# Side-chain swaps in a minibinder against a Flavobacterium DUF3887 protein

The target is a DUF3887 domain-containing protein from an unclassified Flavobacterium, and the sequence shown may be one domain of it.

Target sequence: MKLKLLLFLAVPFFIACNSNVTKGGLKQDERAAEAVGGWLYYYSMNKNYDSIYNLMGDDYFAKSSKEKLKNYLLEKEAKLGEIKTFEIKDWQKNTSTDESNADAHYVLKYNVEYANGKSEEILYLSKEGKDLKITDYKVIAAGL

The site is a helical face of the target together with neighboring strand and loop residues. The binder, a 66-residue minibinder, meets it mainly through helix 2.

Starting binder sequence: NESEEEIKERIIRILKRIEDALEELIDALEEAIEEDDDSEEAEELRDAIFLIMIRVQILIRKLENQ

The predicted pose of the binder on its target:
Amino acid sequence: MKLKLLLFLAVPFFIACNSNVTKGGLKQDERAAEAVGGWLYYYSMNKNYDSIYNLMGDDYFAKSSKEKLKNYLLEKEAKLGEIKTFEIKDWQKNTSTDESNADAHYVLKYNVEYANGKSEEILYLSKEGKDLKITDYKVIAAGL
Amino acid sequence: NESEEEIKERIIRILKRIEDALEELIDALEEAIEEDDDSEEAEELRDAIFLIMIRVQILIRKLENQ
Repeated sequence: MKLKLLLFLAVPFFIACNSNVTKGGLKQDERAAEAVGGWLYYYSMNKNYDSIYNLMGDDYFAKSSKEKLKNYLLEKEAKLGEIKTFEIKDWQKNTSTDESNADAHYVLKYNVEYANGKSEEILYLSKEGKDLKITDYKVIAAGL
Repeated sequence: NESEEEIKERIIRILKRIEDALEELIDALEEAIEEDDDSEEAEELRDAIFLIMIRVQILIRKLENQ
């Protein structure tokens, strides 16, 4: 009962806010990809590593591990400090054909500001079943 | 008589209340999506609201660090 009231009240808010977001040119699928990136940084700021692992797909773990990922994130924090802000710099949707979003791969590029420096960060995304998953995550920062 | 710092702190409190409300709405949408996996509208709304919440969080961090 209260849940249906919440959804009813949220519809006008969604229309207003979605109009502002869609003025940036984001389509439904692109919004879903940006949400995955948003979750990564949200969990990173809260140091919720278990939830970060759930964002990663099988293709990510085919070439890495939870332990390697956690060590990478801890080393990043030790060198750069805490995340202050992040902003999407660019994104690309790559398909092998014109036919299907099921073949789509997304590349999201971020400018990230830390307490002790800045980085360019790249997320590679693809669908695994109905879910969009991170298949690679790269951090490019000055020095090491 | 309110200083600029006191105004900034009031803005931060308002933004934190908005963030809390967005988190509750996201939680409610996640429950609805679990009950009805066909609800494409709920998934779209959840993603849009989450991206707004992230923008609110970034704004709060910027204000706290000024």

All structures here are predicted, and every verdict on binding is computed from their interfaces rather than measured. Each candidate makes one swap in the current lead, the best design so far, and is compared with it.

## Candidate 1: L59->S

Binder L59, in helix 2, has no consistent target contact. Would serine here improve predicted binding?

Result: No, it is a lateral change. S59 finds no partner either, so the interface seems not to need this leucine. The starting design remains the lead.

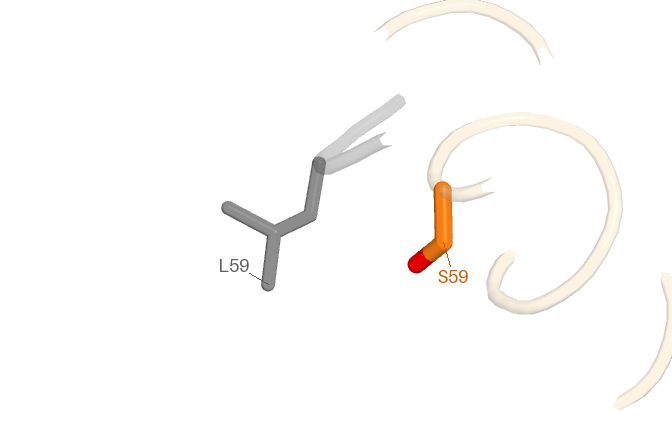
L59->S, with no target residue near enough to draw; close-ups show the old side chain in gray, the new in orange and target residues in blue. Throughout, dashed lines are the polar contacts of just the one model drawn; the text follows the consensus of the predictions, so the two can differ.

## Candidate 2: I52->V

Binder I52, in helix 2, grazes target F13 and C17. Does the smaller valine help or harm modelled binding?

Result: Neither, really, so I52 stays. V52 loses those light contacts, the binder shifts, and its E40 loses a hydrogen bond to target Q28. None of these appears essential.

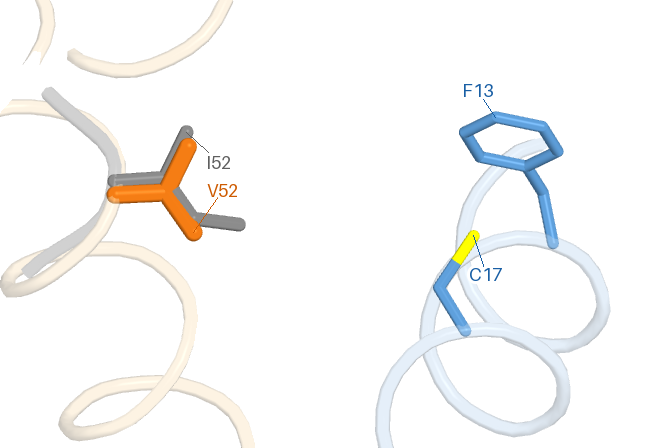
I52->V, shown with target F13 and C17.

## Candidate 3: F50->H

Binder F50, in helix 2, rests against target A35, G38 and W39. Does a histidine here gain or lose predicted affinity?

Result: It loses a great deal, and F50 stays. The binder can no longer be placed reliably. Small A35 and G38 probably leave a nonpolar hollow beside W39, which suits phenylalanine better than a smaller, polar ring.

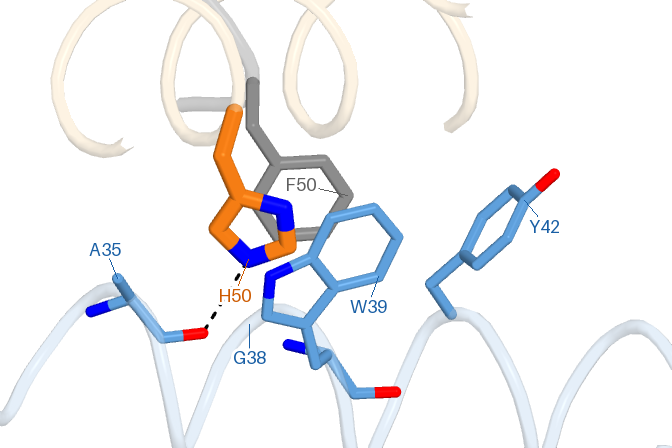
F50->H, shown with target A35, G38, W39 and Y42.

## Candidate 4: L25->M

Binder L25, in helix 1, brushes target L6 and A10. Is methionine a predicted improvement over the current lead?

Result: No, it is on par and is not kept. M25 grazes target V11 instead. As the binder shifts, its I52 settles against target F14 and its E40 loses the hydrogen bond to target Q28, changes that may offset each other.

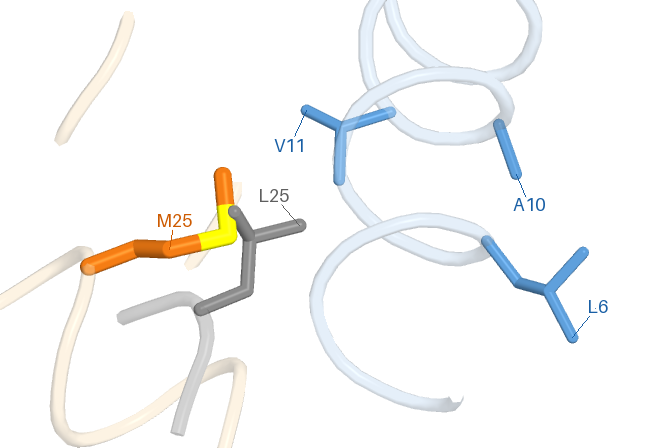
L25->M, shown with target L6, A10 and V11.

## Candidate 5: I54->D

Binder I54, in helix 2, sits against target Y42 and F86. Would aspartate improve the lead's computed binding?

Result: No, it is a large setback, and I54 stays. No dependable bound arrangement emerges. A carboxylate would likely have to shed water beside these aromatic rings while offering little nonpolar surface in return.

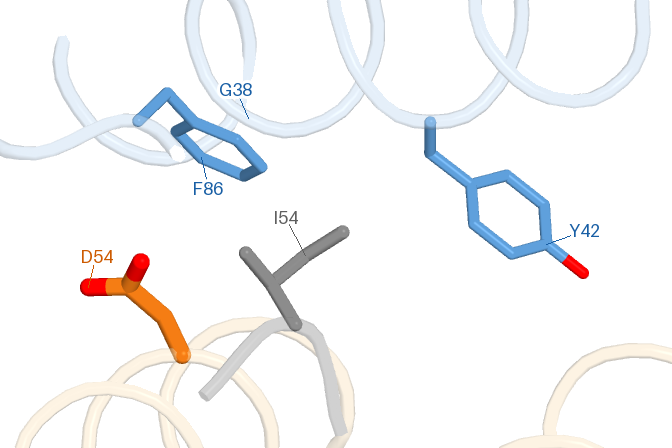
I54->D, shown with target G38, Y42 and F86.

## Candidate 6: F50->L

Leucine replaces binder F50, the helix 2 ring that lies on target A35, G38 and W39. Does this help or harm predicted binding?

Result: It harms, though less than histidine, and F50 stays. The binder's placement is again uncertain. Being nonpolar seems to meet only part of the need, with the ring's size and flatness probably supplying the rest.

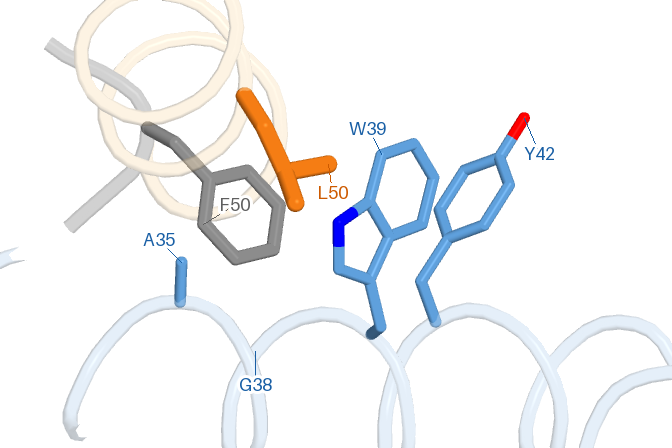
F50->L, shown with target A35, G38, W39 and Y42.

## Candidate 7: L45->V

Binder L45, in helix 2, just reaches target A10. With valine here, is affinity expected to rise or fall?

Result: Neither; predicted affinity is conserved, and L45 stays. V45 has no lasting contact, while a shift lets binder E23 hydrogen-bond to target Y42. Position 45 looks peripheral.

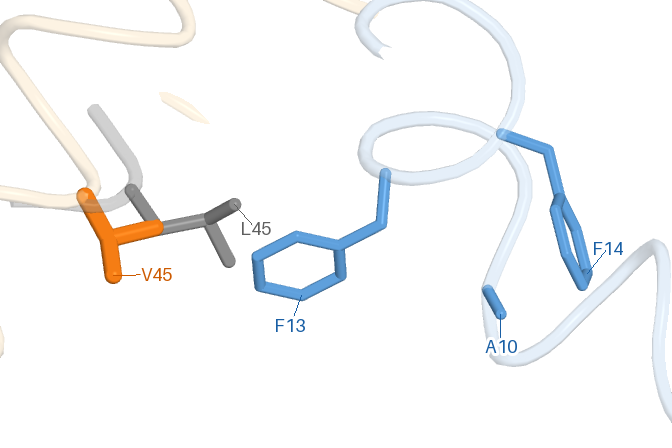
L45->V, shown with target A10, F13 and F14.

## Candidate 8: K8->R

Binder K8, in helix 1, has no regular target partner. Is arginine an improvement in modelled binding?

Result: No, it is on par, so K8 stays. R8 keeps the charge and also lacks a partner. The binder shifts, trading the hydrogen bond from its E40 to target Q28 for one from its E23 to target Y42.

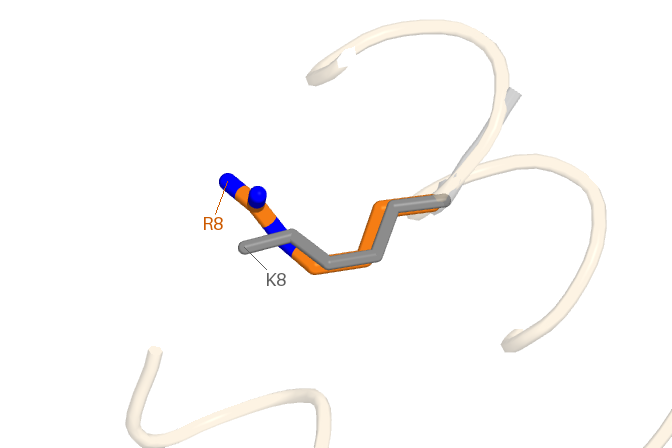
K8->R, with the old binder overlaid on the new pose and no target residue near enough to draw.

## Candidate 9: L51->E

Binder L51, in helix 2, lies against target R31 and E34. Would glutamate make for better predicted binding?

Result: No, it is a large setback, and L51 stays. The complex has no trustworthy arrangement. Leucine probably covers the nonpolar stems of these charged residues, whereas glutamate brings a charge that target E34 may repel despite nearby R31.

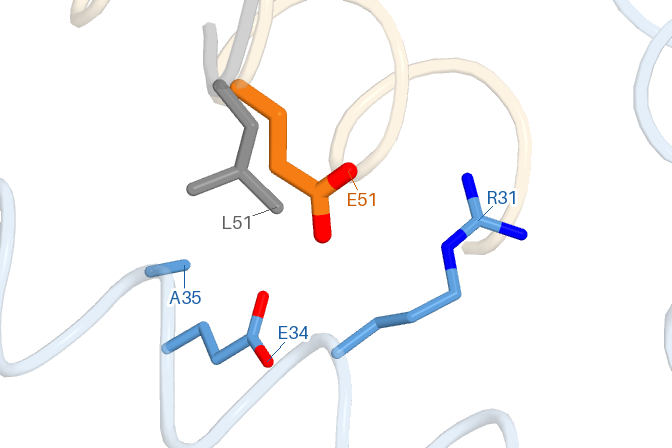
L51->E, shown with target R31, E34 and A35.

## Candidate 10: L22->V

Binder L22, in helix 1, leans on target F13. Does valine help or harm computed binding?

Result: It harms, and L22 stays. The binder's position becomes uncertain. Valine may be too short to reach target F13, or its branching near the backbone may unsettle the binder's helix.

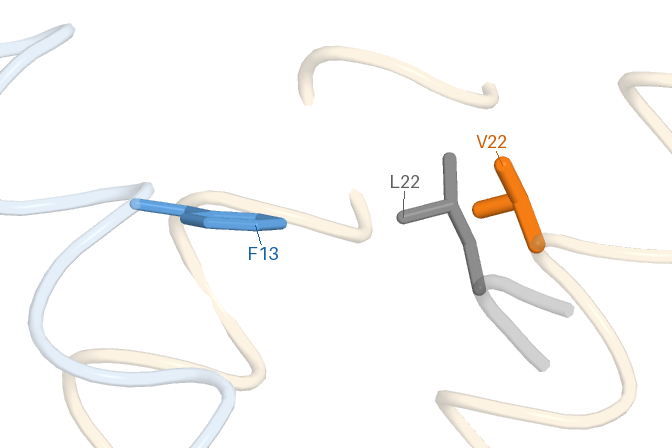
L22->V, shown with target F13.

## Candidate 11: E44->D

Binder E44, in helix 2, rests against target Q28 and hydrogen-bonds to it. Does the shorter aspartate gain or lose predicted affinity?

Result: It gains, and this candidate becomes the current lead. D44 still lies against Q28 but trades the hydrogen bond for a salt bridge with target R31. The binder shifts, and its E40 now bonds to Q28 through the backbone instead of the side chain. The shorter acid plausibly holds its charge in a better place for R31.

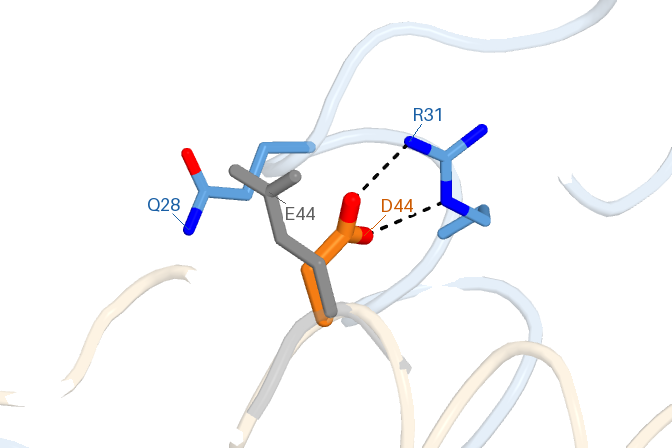
E44->D with target Q28 and R31, the old binder overlaid on the new pose.

## Candidate 12: S3->G

Binder S3, in a loop near the N-terminus, makes no sustained target contact. Is glycine a predicted improvement over the lead carrying D44?

Result: No, it is on par, and S3 stays. G3 has no stable contact either. Binder D44 and D47 gain packing against target R31, apparently too little to matter.

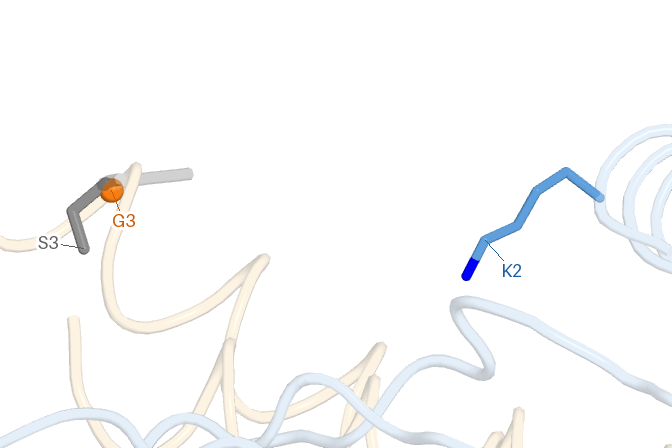
S3->G, shown with target K2.

## Candidate 13: I54->H

Histidine replaces binder I54, the helix 2 residue nestled against target Y42 and F86. Would this improve modelled binding?

Result: No, it is a large setback, and I54 stays. H54 only skims target G38 and Y42, and in the shifted complex binder M53 loses its contact with Y42. Together with the aspartate result, this suggests that the aromatic patch needs a well-fitting nonpolar partner.

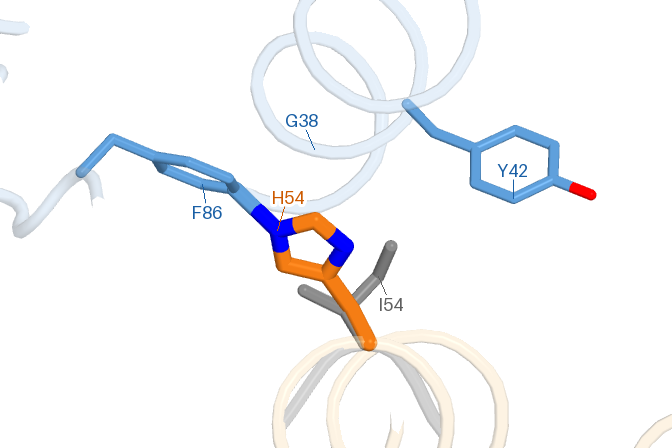
I54->H with target G38, Y42 and F86, the old binder overlaid on the new pose.

## Candidate 14: I7->V

Binder I7, in helix 1, does not consistently meet the target. Does valine help or harm predicted binding?

Result: Neither, really, and I7 stays. The binder shifts, but V7 also lies outside the interface, where one methyl group less seems to matter little.

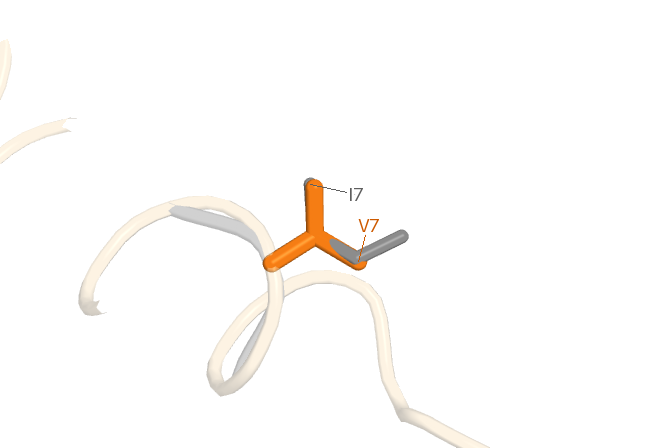
I7->V, with the old binder overlaid on the new pose and no target residue near enough to draw.

## Candidate 15: R61->F

Binder R61, late in helix 2, lies against target M45. Does phenylalanine gain or lose computed affinity?

Result: It loses, and R61 stays. F61 gives up M45 and only brushes target K84. Arginine's long, flexible chain may reach a surface that a rigid ring cannot.

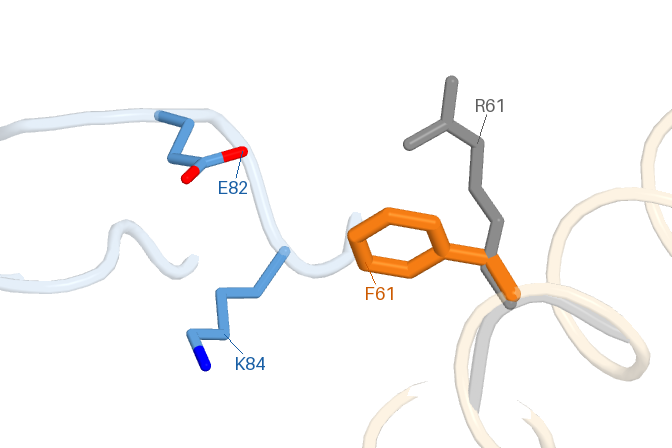
R61->F with target E82 and K84, the old binder overlaid on the new pose.

## Candidate 16: L51->A

In the current lead, binder L51 of helix 2 presses against target E34. Is alanine an improvement in predicted binding?

Result: No, it is a large step backward, and L51 stays. No reliable placement is found. Since alanine adds no charge, repulsion cannot explain both swaps at this position. Their likely shared cost is the loss of leucine's nonpolar bulk.

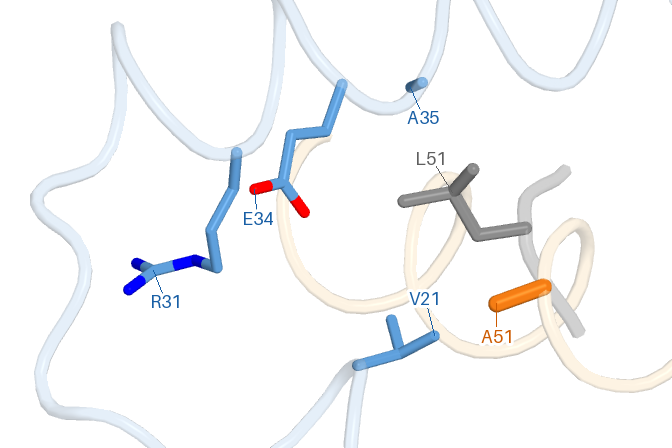
L51->A, shown with target V21, R31, E34 and A35.

## Candidate 17: E43->R

Binder E43, in helix 2, has no consistent target contact. Would reversing its charge with arginine improve the lead's predicted binding?

Result: Yes, it is an improvement, and R43 joins D44 in the current lead. R43 lies along target K130 and forms a salt bridge with target D131. The binder shifts and its M53 loses contact with target Y42, but the new link to the target loop appears to outweigh that.

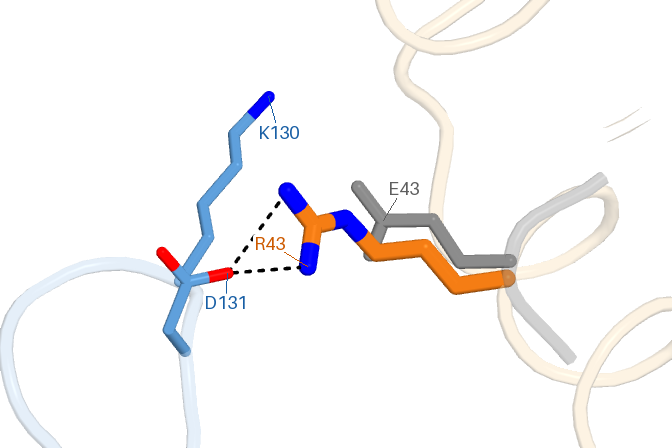
E43->R with target K130 and D131, the old binder overlaid on the new pose.

## Candidate 18: E40->D

Binder E40, in helix 2, now only grazes target Q28. Does aspartate help or harm modelled binding?

Result: Neither, really, and E40 stays. D40 has no lasting target contact, which suggests that the light touch on Q28 contributes little.

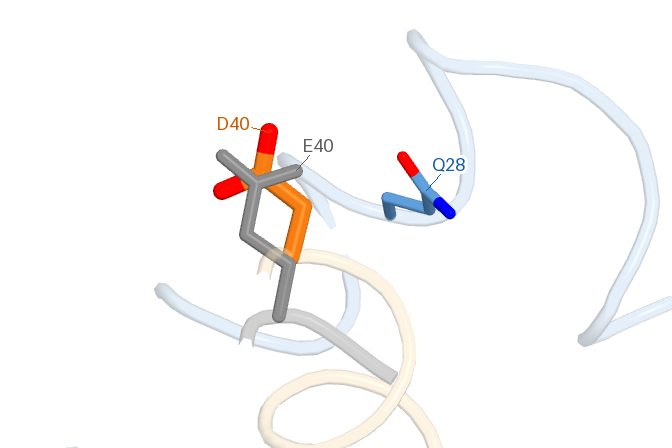
E40->D, shown with target Q28.

## Candidate 19: I58->L

Binder I58, in helix 2, makes only glancing contact with target T85 and F86 in the current lead. Does leucine gain or lose predicted affinity?

Result: It gains, and L58 is carried forward. It sits more fully against both strand residues. The two side chains are isomers, so the likely cause is shape: leucine branches farther from the backbone, putting its bulk nearer the target.

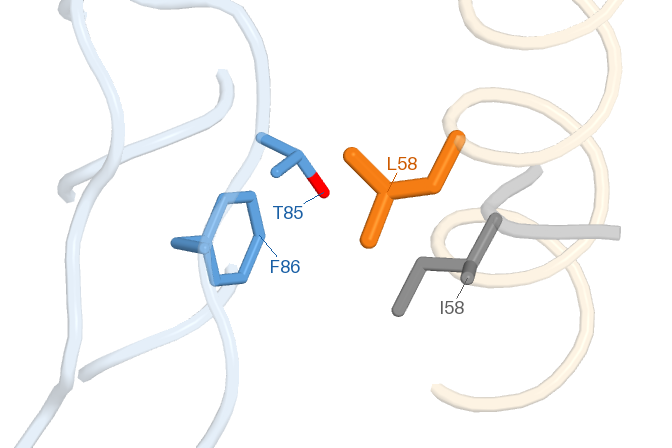
I58->L, shown with target T85 and F86.

## What this target wants from a binder

The best design combines E44->D, E43->R and I58->L. It is predicted to bind far better than the starting design, and its interface is modelled with confidence.

Final binder sequence: NESEEEIKERIIRILKRIEDALEELIDALEEAIEEDDDSEEARDLRDAIFLIMIRVQLLIRKLENQ

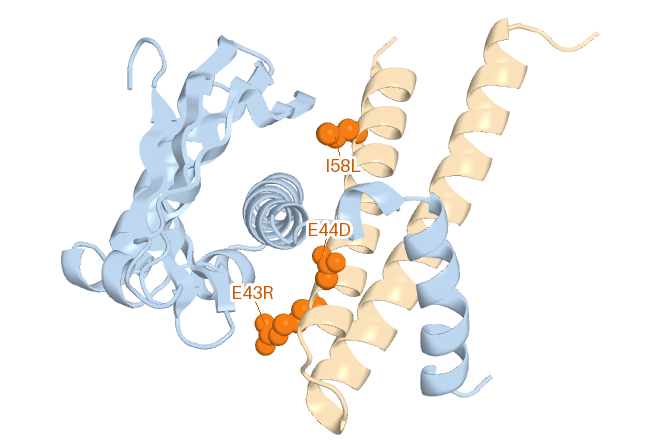
The whole final complex, with the target in pale blue, the binder in pale orange and the side chains changed by E43->R, E44->D and I58->L as orange spheres.

The predictions favor a nonpolar strip along binder helix 2. They prefer a phenyl ring at 50 over target A35, G38 and W39, leucine's bulk at 51 against target R31 and E34, isoleucine at 54 against target Y42 and F86, and leucine at 58 against target T85 and F86. Binder M53 and Q57 also meet target Y42 in the final model, and binder D47 meets target R31 and A35, though no swap tests these positions.

Beside that strip, the predictions favor complementary charges: a short acid at binder 44 for target R31, and a long basic side chain at binder 43 for target D131. Binder D38, also untested, adds a salt bridge and a backbone hydrogen bond to target K130.

The predictions argue against polar or charged residues at binder 50, 51 and 54, and against smaller nonpolar ones at 22, 50 and 51. They also prefer flexible arginine to phenylalanine at binder 61, beside target M45. Swaps at positions with little target contact mostly leave predicted binding unchanged, and they pay off here when the new side chain itself reaches a suitable partner.